Client: What is the target, and where does the binder sit?

Consultant: It is a TerB family tellurite resistance protein from Gammaproteobacteria, possibly just one domain. The site combines its leucine-rich N-terminal helix with nearby helical surfaces bearing leucines and glutamates. All structures and binding effects here come from computer prediction, not laboratory measurement.

Client: The target's sequence is: MIGGLRRLLGRLLPEPRSDAAGPSPELAAAVLLVEMARADHRLDPREDQEIQRQLQASFGLDERGAAELLASARQLAEESVSLHEFTRSLHSGLDYREKLRIVQMLWQVALADRELDKYEDYLVGKVAGLMYVSRGDVIRLRQQVLDSLPPPPEG

The starting design, a 64-residue minibinder, is: SPMTFPENLRELRRLIRAFKDGEGDREEIIDRMAALIDRLERESPGVFPIFRPYLRPRLAELLQ

Co-folded model of the target and the binder:
Amino acid sequence: MIGGLRRLLGRLLPEPRSDAAGPSPELAAAVLLVEMARADHRLDPREDQEIQRQLQASFGLDERGAAELLASARQLAEESVSLHEFTRSLHSGLDYREKLRIVQMLWQVALADRELDKYEDYLVGKVAGLMYVSRGDVIRLRQQVLDSLPPPPEG
Amino acid sequence: SPMTFPENLRELRRLIRAFKDGEGDREEIIDRMAALIDRLERESPGVFPIFRPYLRPRLAELLQ
């Protein structure tokens, strides 16, 4: 019995990252994006579409791979998400420019419906702070995302 | 073909909980977890490595 578990665990070795048994940066980003979308308790297809687009663009996944990652990230978010665990994975796995990209992704999802509630604003700031992204950069990226939004849909 | 990766991951997580809770035949659960991990890796070789660091500590916990 224990030998079977040890063999199964061995199939998951070696760990690609030397400093962590925690989630990959890709999974961490997906879970954080899903957690932000869940926090407003609304089903908004624009946020779902934006999350999938961001996963494809940022991690080089095809449509199927991004959909698989997103659906799996939703399952993990249902369990009880430790923002600290996932944010630490991003901090340890990314350089500063890449962390700015994550903050930009968070803003793009939060602003996809052109409404920003206080919890989404708080969540982006908290994640950015845990990654040591400066408050000035967080604010600048929010404005850049706002400035880049397409005109509102007619109707 | 239907998207089976999230379904197989959900079942794997269910089996991990069942093993921890002592529900069912432990040896059968291990065999089923091994089969699911084989499927996850085979069906989505580009995505499965993203989940390997998430899964490993959860399986290691079962040795306790």

Would R26Y+R58H hurt how this binder sticks to the target?

Consultant: Yes, it's predicted to hurt. Binder Arg26, in helix 2, rests against target Met1, and binder Arg58, in helix 3, grazes target Glu85. Losing positive charge near that glutamate might matter, but the variant has no reliable pose to check.

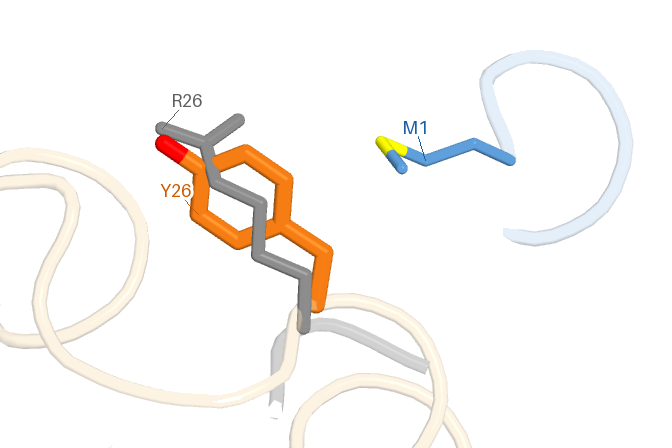
R26Y beside target Met1, with the old side chain gray, the new one orange and target residues blue. Dashes in these pictures mark polar contacts in a single prediction; the discussion ignores those that don't recur across predictions.

Client: Estimate whether E7Q+R10W improves, impairs or maintains binding.

Consultant: It likely impairs it severely. In helix 1, binder Glu7 only brushes target Gln75, while binder Arg10 lies against it and forms a salt bridge with target Glu78. Tryptophan cannot keep that bridge, a possible cause, though the new contacts are uncertain.

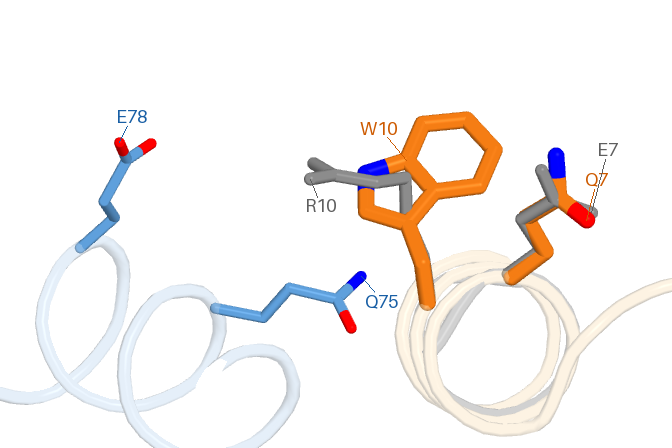
R10W and E7Q with target Gln75 and Glu78.

Client: What's the binding outcome of S1V+R13W?

Consultant: A large predicted reduction, with no dependable pose. Binder Ser1 has no steady contact, but helix 1's Arg13 hydrogen-bonds to target Gln75, touches Leu76 and pairs with Glu79. I suspect an uncharged ring suits that polar patch poorly.

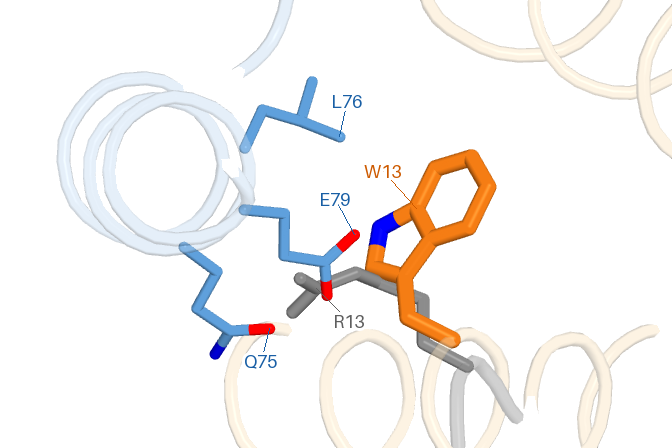
R13W with target Gln75, Leu76 and Glu79.

Client: Imagine a version differing from the running best only by P6R+I30M. How would its affinity compare?

Consultant: Much lower, by prediction. Binder Pro6, in helix 1, sits against target Ala71, with a backbone hydrogen bond to Gln75. Helix 2's Ile30 covers target Met1, Gly4 and Leu5. Longer, floppier side chains may fit these spots badly, but their placement is unresolved.

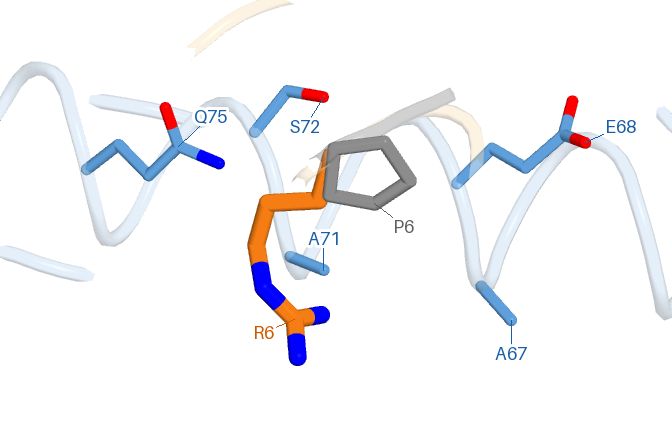
P6R laid onto the earlier design's pose, near target Glu68, Ala71 and Gln75.

Client: For E7I+R58K, which way does binding move?

Consultant: Sharply downward in the prediction, with no trustworthy pose. Binder Glu7 and Arg58 only skim the target, and lysine keeps the positive charge, so the contacts don't explain this.

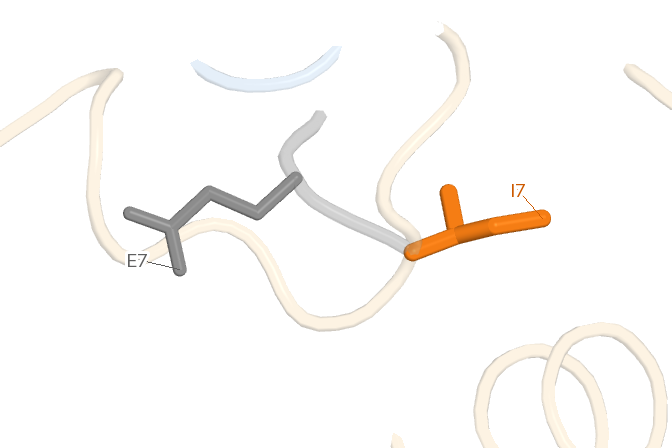
E7I laid onto the earlier design's pose, with no target residue close enough to draw.

Client: Does R26K+L55Q make this a weaker binder?

Consultant: Yes, it's expected to be far weaker, with its placement uncertain. Binder Arg26 meets target Met1, and helix 3's Leu55 grazes target Leu12. Polar glutamine may be unwelcome beside that leucine, but such light contact explains little.

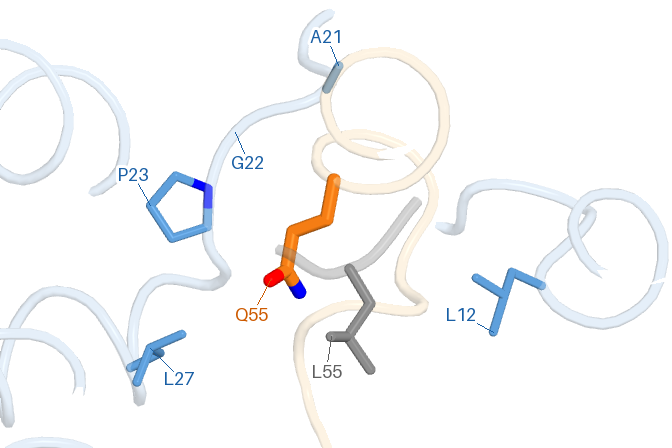
L55Q laid onto the earlier design's pose, near target Leu12, Pro23 and Leu27.

Client: Would F51V+L63F hurt binding?

Consultant: Yes, it's predicted to. In helix 3, binder Phe51 lies against target Leu27, Leu69 and Ser72, and binder Leu63 against target Leu5 and Arg6. Valine could leave a gap, or the new phenylalanine could crowd its neighbors; no firm pose settles it.

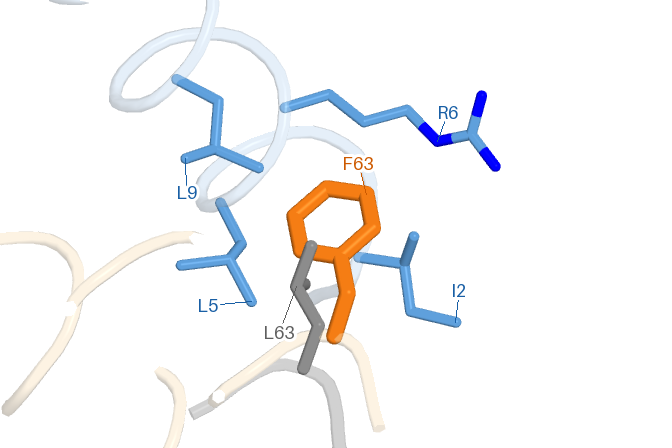
L63F with target Ile2, Leu5, Arg6 and Leu9.

Client: Does I37T+R56F improve, impair or maintain binding?

Consultant: It likely impairs it. Binder Ile37, in helix 2, touches target Leu8 and Leu12, and helix 3's Arg56 lies along target Leu12 and Leu13. Threonine offers those leucines less greasy surface, though without a credible pose I can't blame either substitution.

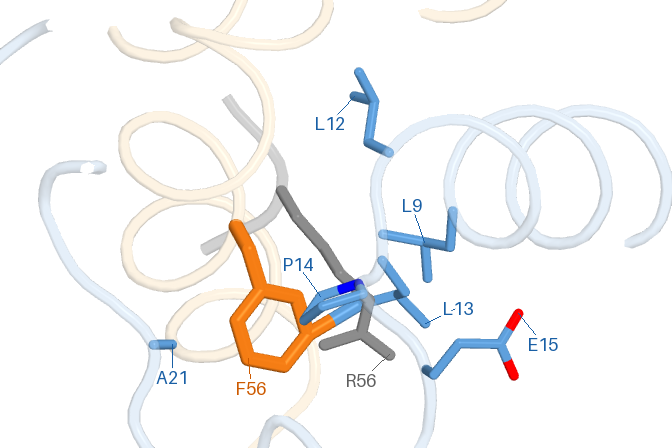
R56F near target Leu12, Leu13 and Glu15.

Client: What's the outcome of P6R+P53N?

Consultant: A steep predicted reduction, and no settled pose. Binder Pro53, in helix 3, only grazes target Gly22. Both variants carrying P6R fare badly, suggesting compact proline suits the spot against target Ala71, but neither isolates it.

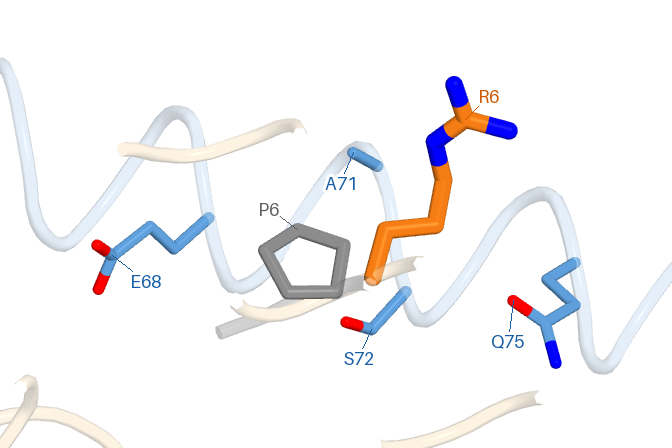
P6R with target Glu68, Ala71, Ser72 and Gln75.

Client: Imagine the running best with only L9F+R52K. How does its affinity compare?

Consultant: Much higher predicted affinity, so this becomes the running best. In helix 1, binder Leu9 touches target Ser72, whereas Phe9 also reaches Leu76, plausibly filling spare hydrophobic space. Helix 3's Lys52 rests on target Leu12, as arginine does. Binder Leu59 and Leu63 gain contact with target Leu9, while binder Arg10 loses its bridge to target Glu78. The credit belongs to the pair.

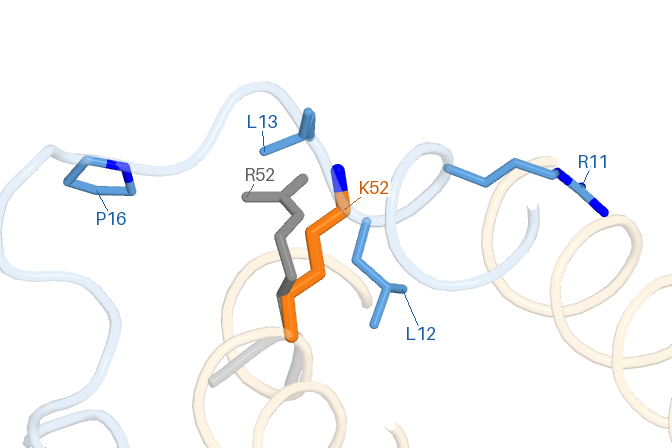
R52K with target Arg11, Leu12, Leu13 and Pro16.

Client: For F51H+P53G, what is the direction of any change?

Consultant: Upward: predicted binding improves, and both substitutions join L9F+R52K in the running best. Binder His51 gives up phenylalanine's contact with target Leu69 but keeps Leu27 and Ser72, now hydrogen-bonding to the serine. A polar ring may suit this mixed surface. Binder Gly53, like the proline, only skims the target loop around Gly22.

Elsewhere, binder Lys52 gains a hydrogen bond to target Arg11's backbone, binder Val47 reaches target Glu68, and binder Ile37 shifts from target Leu12 to Arg11. Neither substitution is isolated.

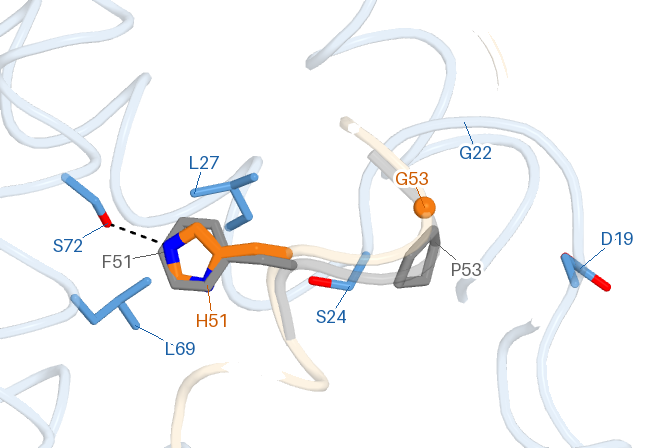
F51H and P53G with target Gly22, Ser24, Leu27, Leu69 and Ser72.

Client: Does R26L+L59E weaken binding?

Consultant: Yes, greatly, according to the prediction, which finds no reliable pose. Binder Arg26 touches target Met1, while helix 3's Leu59 nestles among target Leu8, Leu9 and Leu12. Burying a charge among leucines is costly, so glutamate is my main suspect.

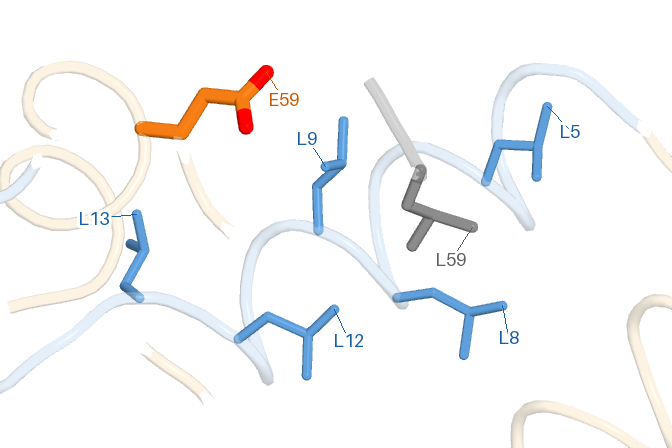
L59E laid onto the earlier design's pose, near target Leu8, Leu9 and Leu12.

Client: Would F48Y+I50Y hurt?

Consultant: No, likely no real effect, and the running best stays. In helix 3, binder Tyr48 only grazes target Leu12, where phenylalanine sits snugly. Binder Ile50 contacts target Glu26, Leu27, Leu61 and Leu69; Tyr50 trades Leu27 and Leu69 for packing against Ser24, and keeps the backbone hydrogen bond to that serine. Binder Lys52 loses its bond to target Arg11. The large ring at 50 may cover enough surface to compensate.

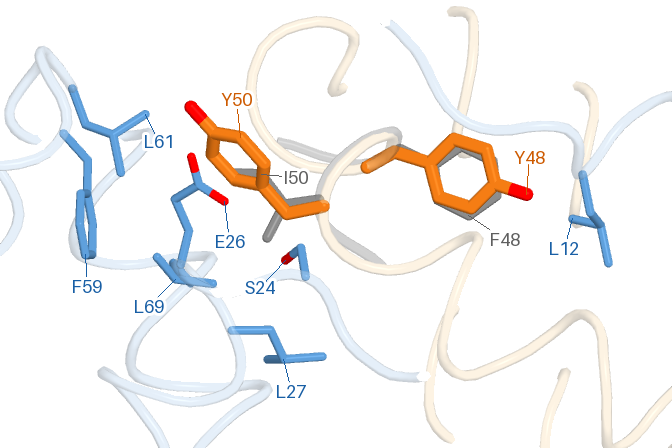
I50Y and F48Y with target Leu12, Ser24, Glu26, Leu27, Leu61 and Leu69.

Client: Estimate the effect of F5Y+R17V.

Consultant: It likely impairs binding. In helix 1, binder Tyr5 lies against target Glu68 just as phenylalanine does, while Val17 loses arginine's faint contact with target Glu79. Less positive charge near that glutamate may matter, but the contacts change too little to say.

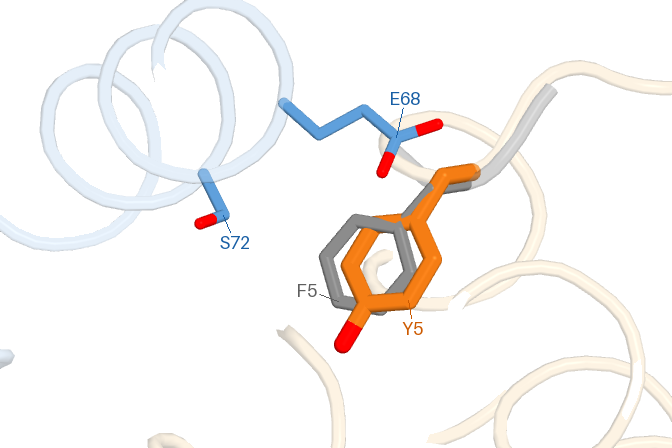
F5Y with target Glu68 and Ser72.

Client: What's the binding outcome of I50T+L55F?

Consultant: A large predicted reduction. Binder Thr50 keeps target Ser24 and Glu26 but loses Leu27, Leu61 and Leu69, probably being too small and polar for them. Binder Phe55 only brushes target Leu12, which Leu55 packs against in the running best. Binder Phe9 gains target Gln75, but binder Lys52 loses its bond to target Arg11.

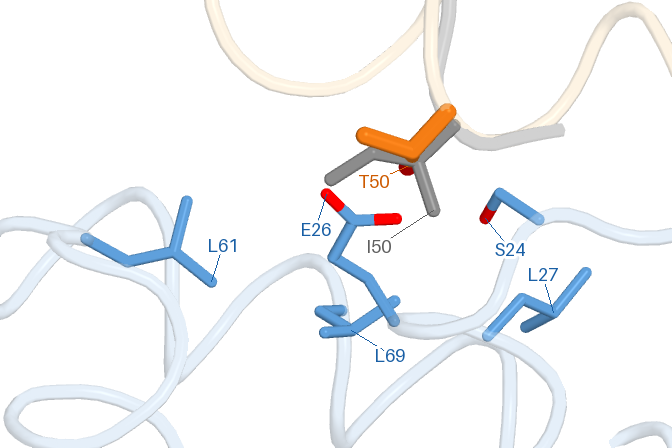
I50T with target Ser24, Glu26, Leu27, Leu61 and Leu69.

Client: Imagine only E41Q+Y54L changes. How would affinity compare?

Consultant: It's modelled as far lower, with no convincing pose. Binder Glu41, in helix 2, forms a salt bridge with target Arg11, and helix 3's Tyr54 spans target Leu27, Leu76 and Phe86. Glutamine lacks the charge and leucine the reach, so either could be responsible.

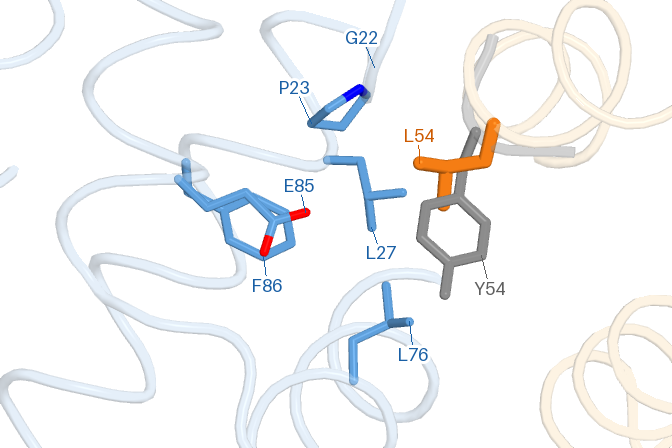
Y54L with target Leu27, Leu76 and Phe86.

Client: Which way does binding go with F5M+R13E?

Consultant: Steeply downward, by prediction, with the new contacts unresolved. Methionine removes the binder's ring against target Glu68. Binder Glu13 puts a negative charge where arginine pairs with target Glu79, so repulsion is a reasonable guess.

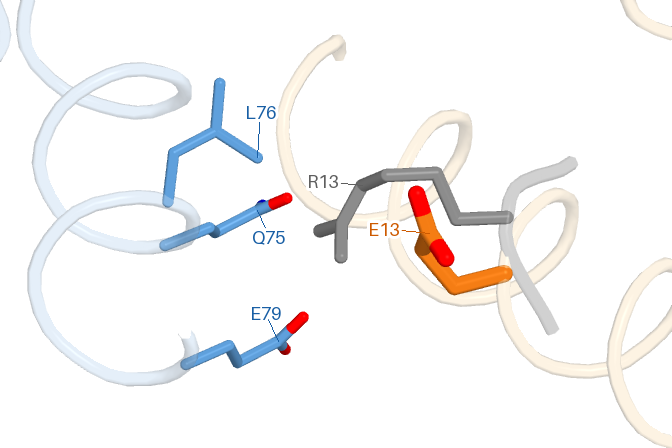
R13E laid onto the earlier design's pose, with target Gln75, Leu76 and Glu79.

Client: Does R10Q+I50K make it a weaker binder?

Consultant: Yes, much weaker in the prediction. In the running best, binder Arg10 touches target Gln75 and pairs with Glu79; Gln10 holds no steady contact. Binder Lys50 leaves the target's leucines and only grazes Ser24, perhaps because its charge prefers water. Binder Arg13 and Ser44 also lose hydrogen bonds to target Gln75 and Glu68, respectively, and binder Val47 leaves target Gly65.

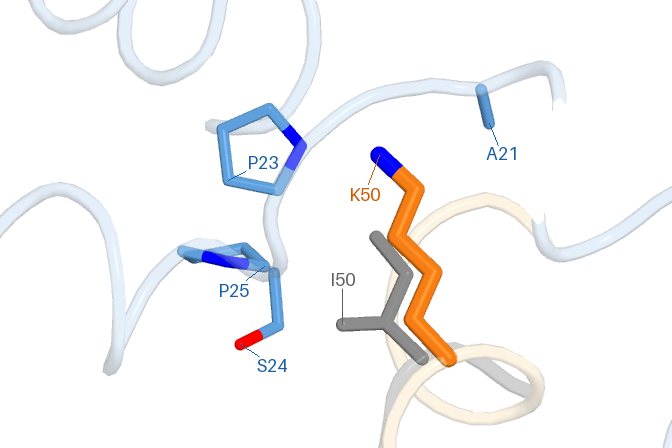
I50K, with the old binder laid onto the new pose, near target Pro23, Ser24 and Pro25.

Client: Would R13Y+E41Q hurt binding?

Consultant: Yes, it's predicted to hurt badly, leaving no dependable pose. The binder gives up the charges that pair with target Glu79 and Arg11. Tryptophan, glutamate and tyrosine at binder position 13 all accompany large losses, which suggests arginine matters, though each comes with another substitution.

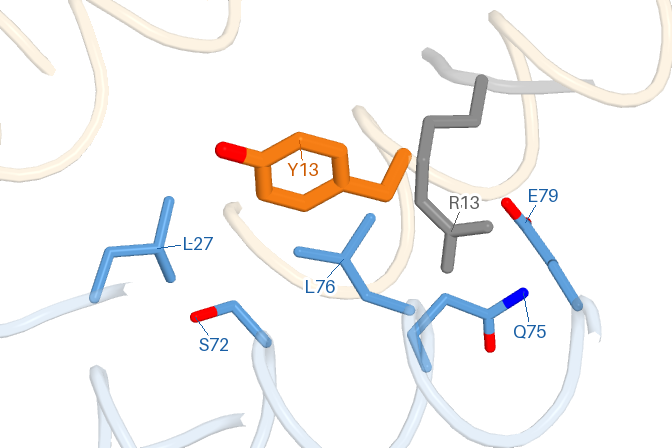
R13Y with target Gln75, Leu76 and Glu79.

Client: Which design is best overall?

Consultant: The one from round 11, carrying L9F+F51H+R52K+P53G. It is predicted to bind far better than the start, with a confidently modelled interface.

Its sequence is: SPMTFPENFRELRRLIRAFKDGEGDREEIIDRMAALIDRLERESPGVFPIHKGYLRPRLAELLQ

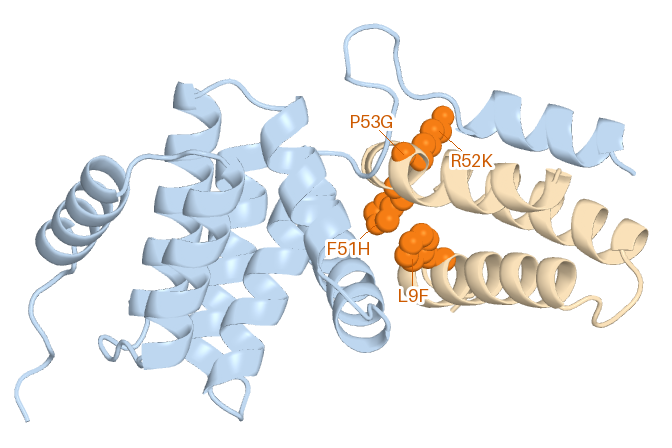
The whole final complex, with the target pale blue, the binder pale orange and side chains that differ from the start as orange spheres.

Client: What does this target want from a binder?

Consultant: The predictions favor hydrophobic side chains along the target's N-terminal leucines, supplied by binder Ile30, Met33, Phe48, Leu55, Leu59 and Leu63. On the neighboring surface, they favor binder Phe9 reaching target Leu76, a sizeable hydrophobic residue at binder position 50, a hydrogen-bonding ring such as His51 by target Ser72, and Tyr54 stretching to target Phe86. Binder Lys52 and Gly53 accompany the gains.

They also favor matched charges: binder Arg10 and Arg13 facing target Glu79, and binder Asp38 and Glu41 facing target Arg11. With every substitution made in a pair, individual roles remain inferences. Still, the predictions argue against removing salt-bridging charges, replacing binder Pro6 with arginine, or putting small polar or charged side chains against the target's leucines, especially at binder positions 50 and 59.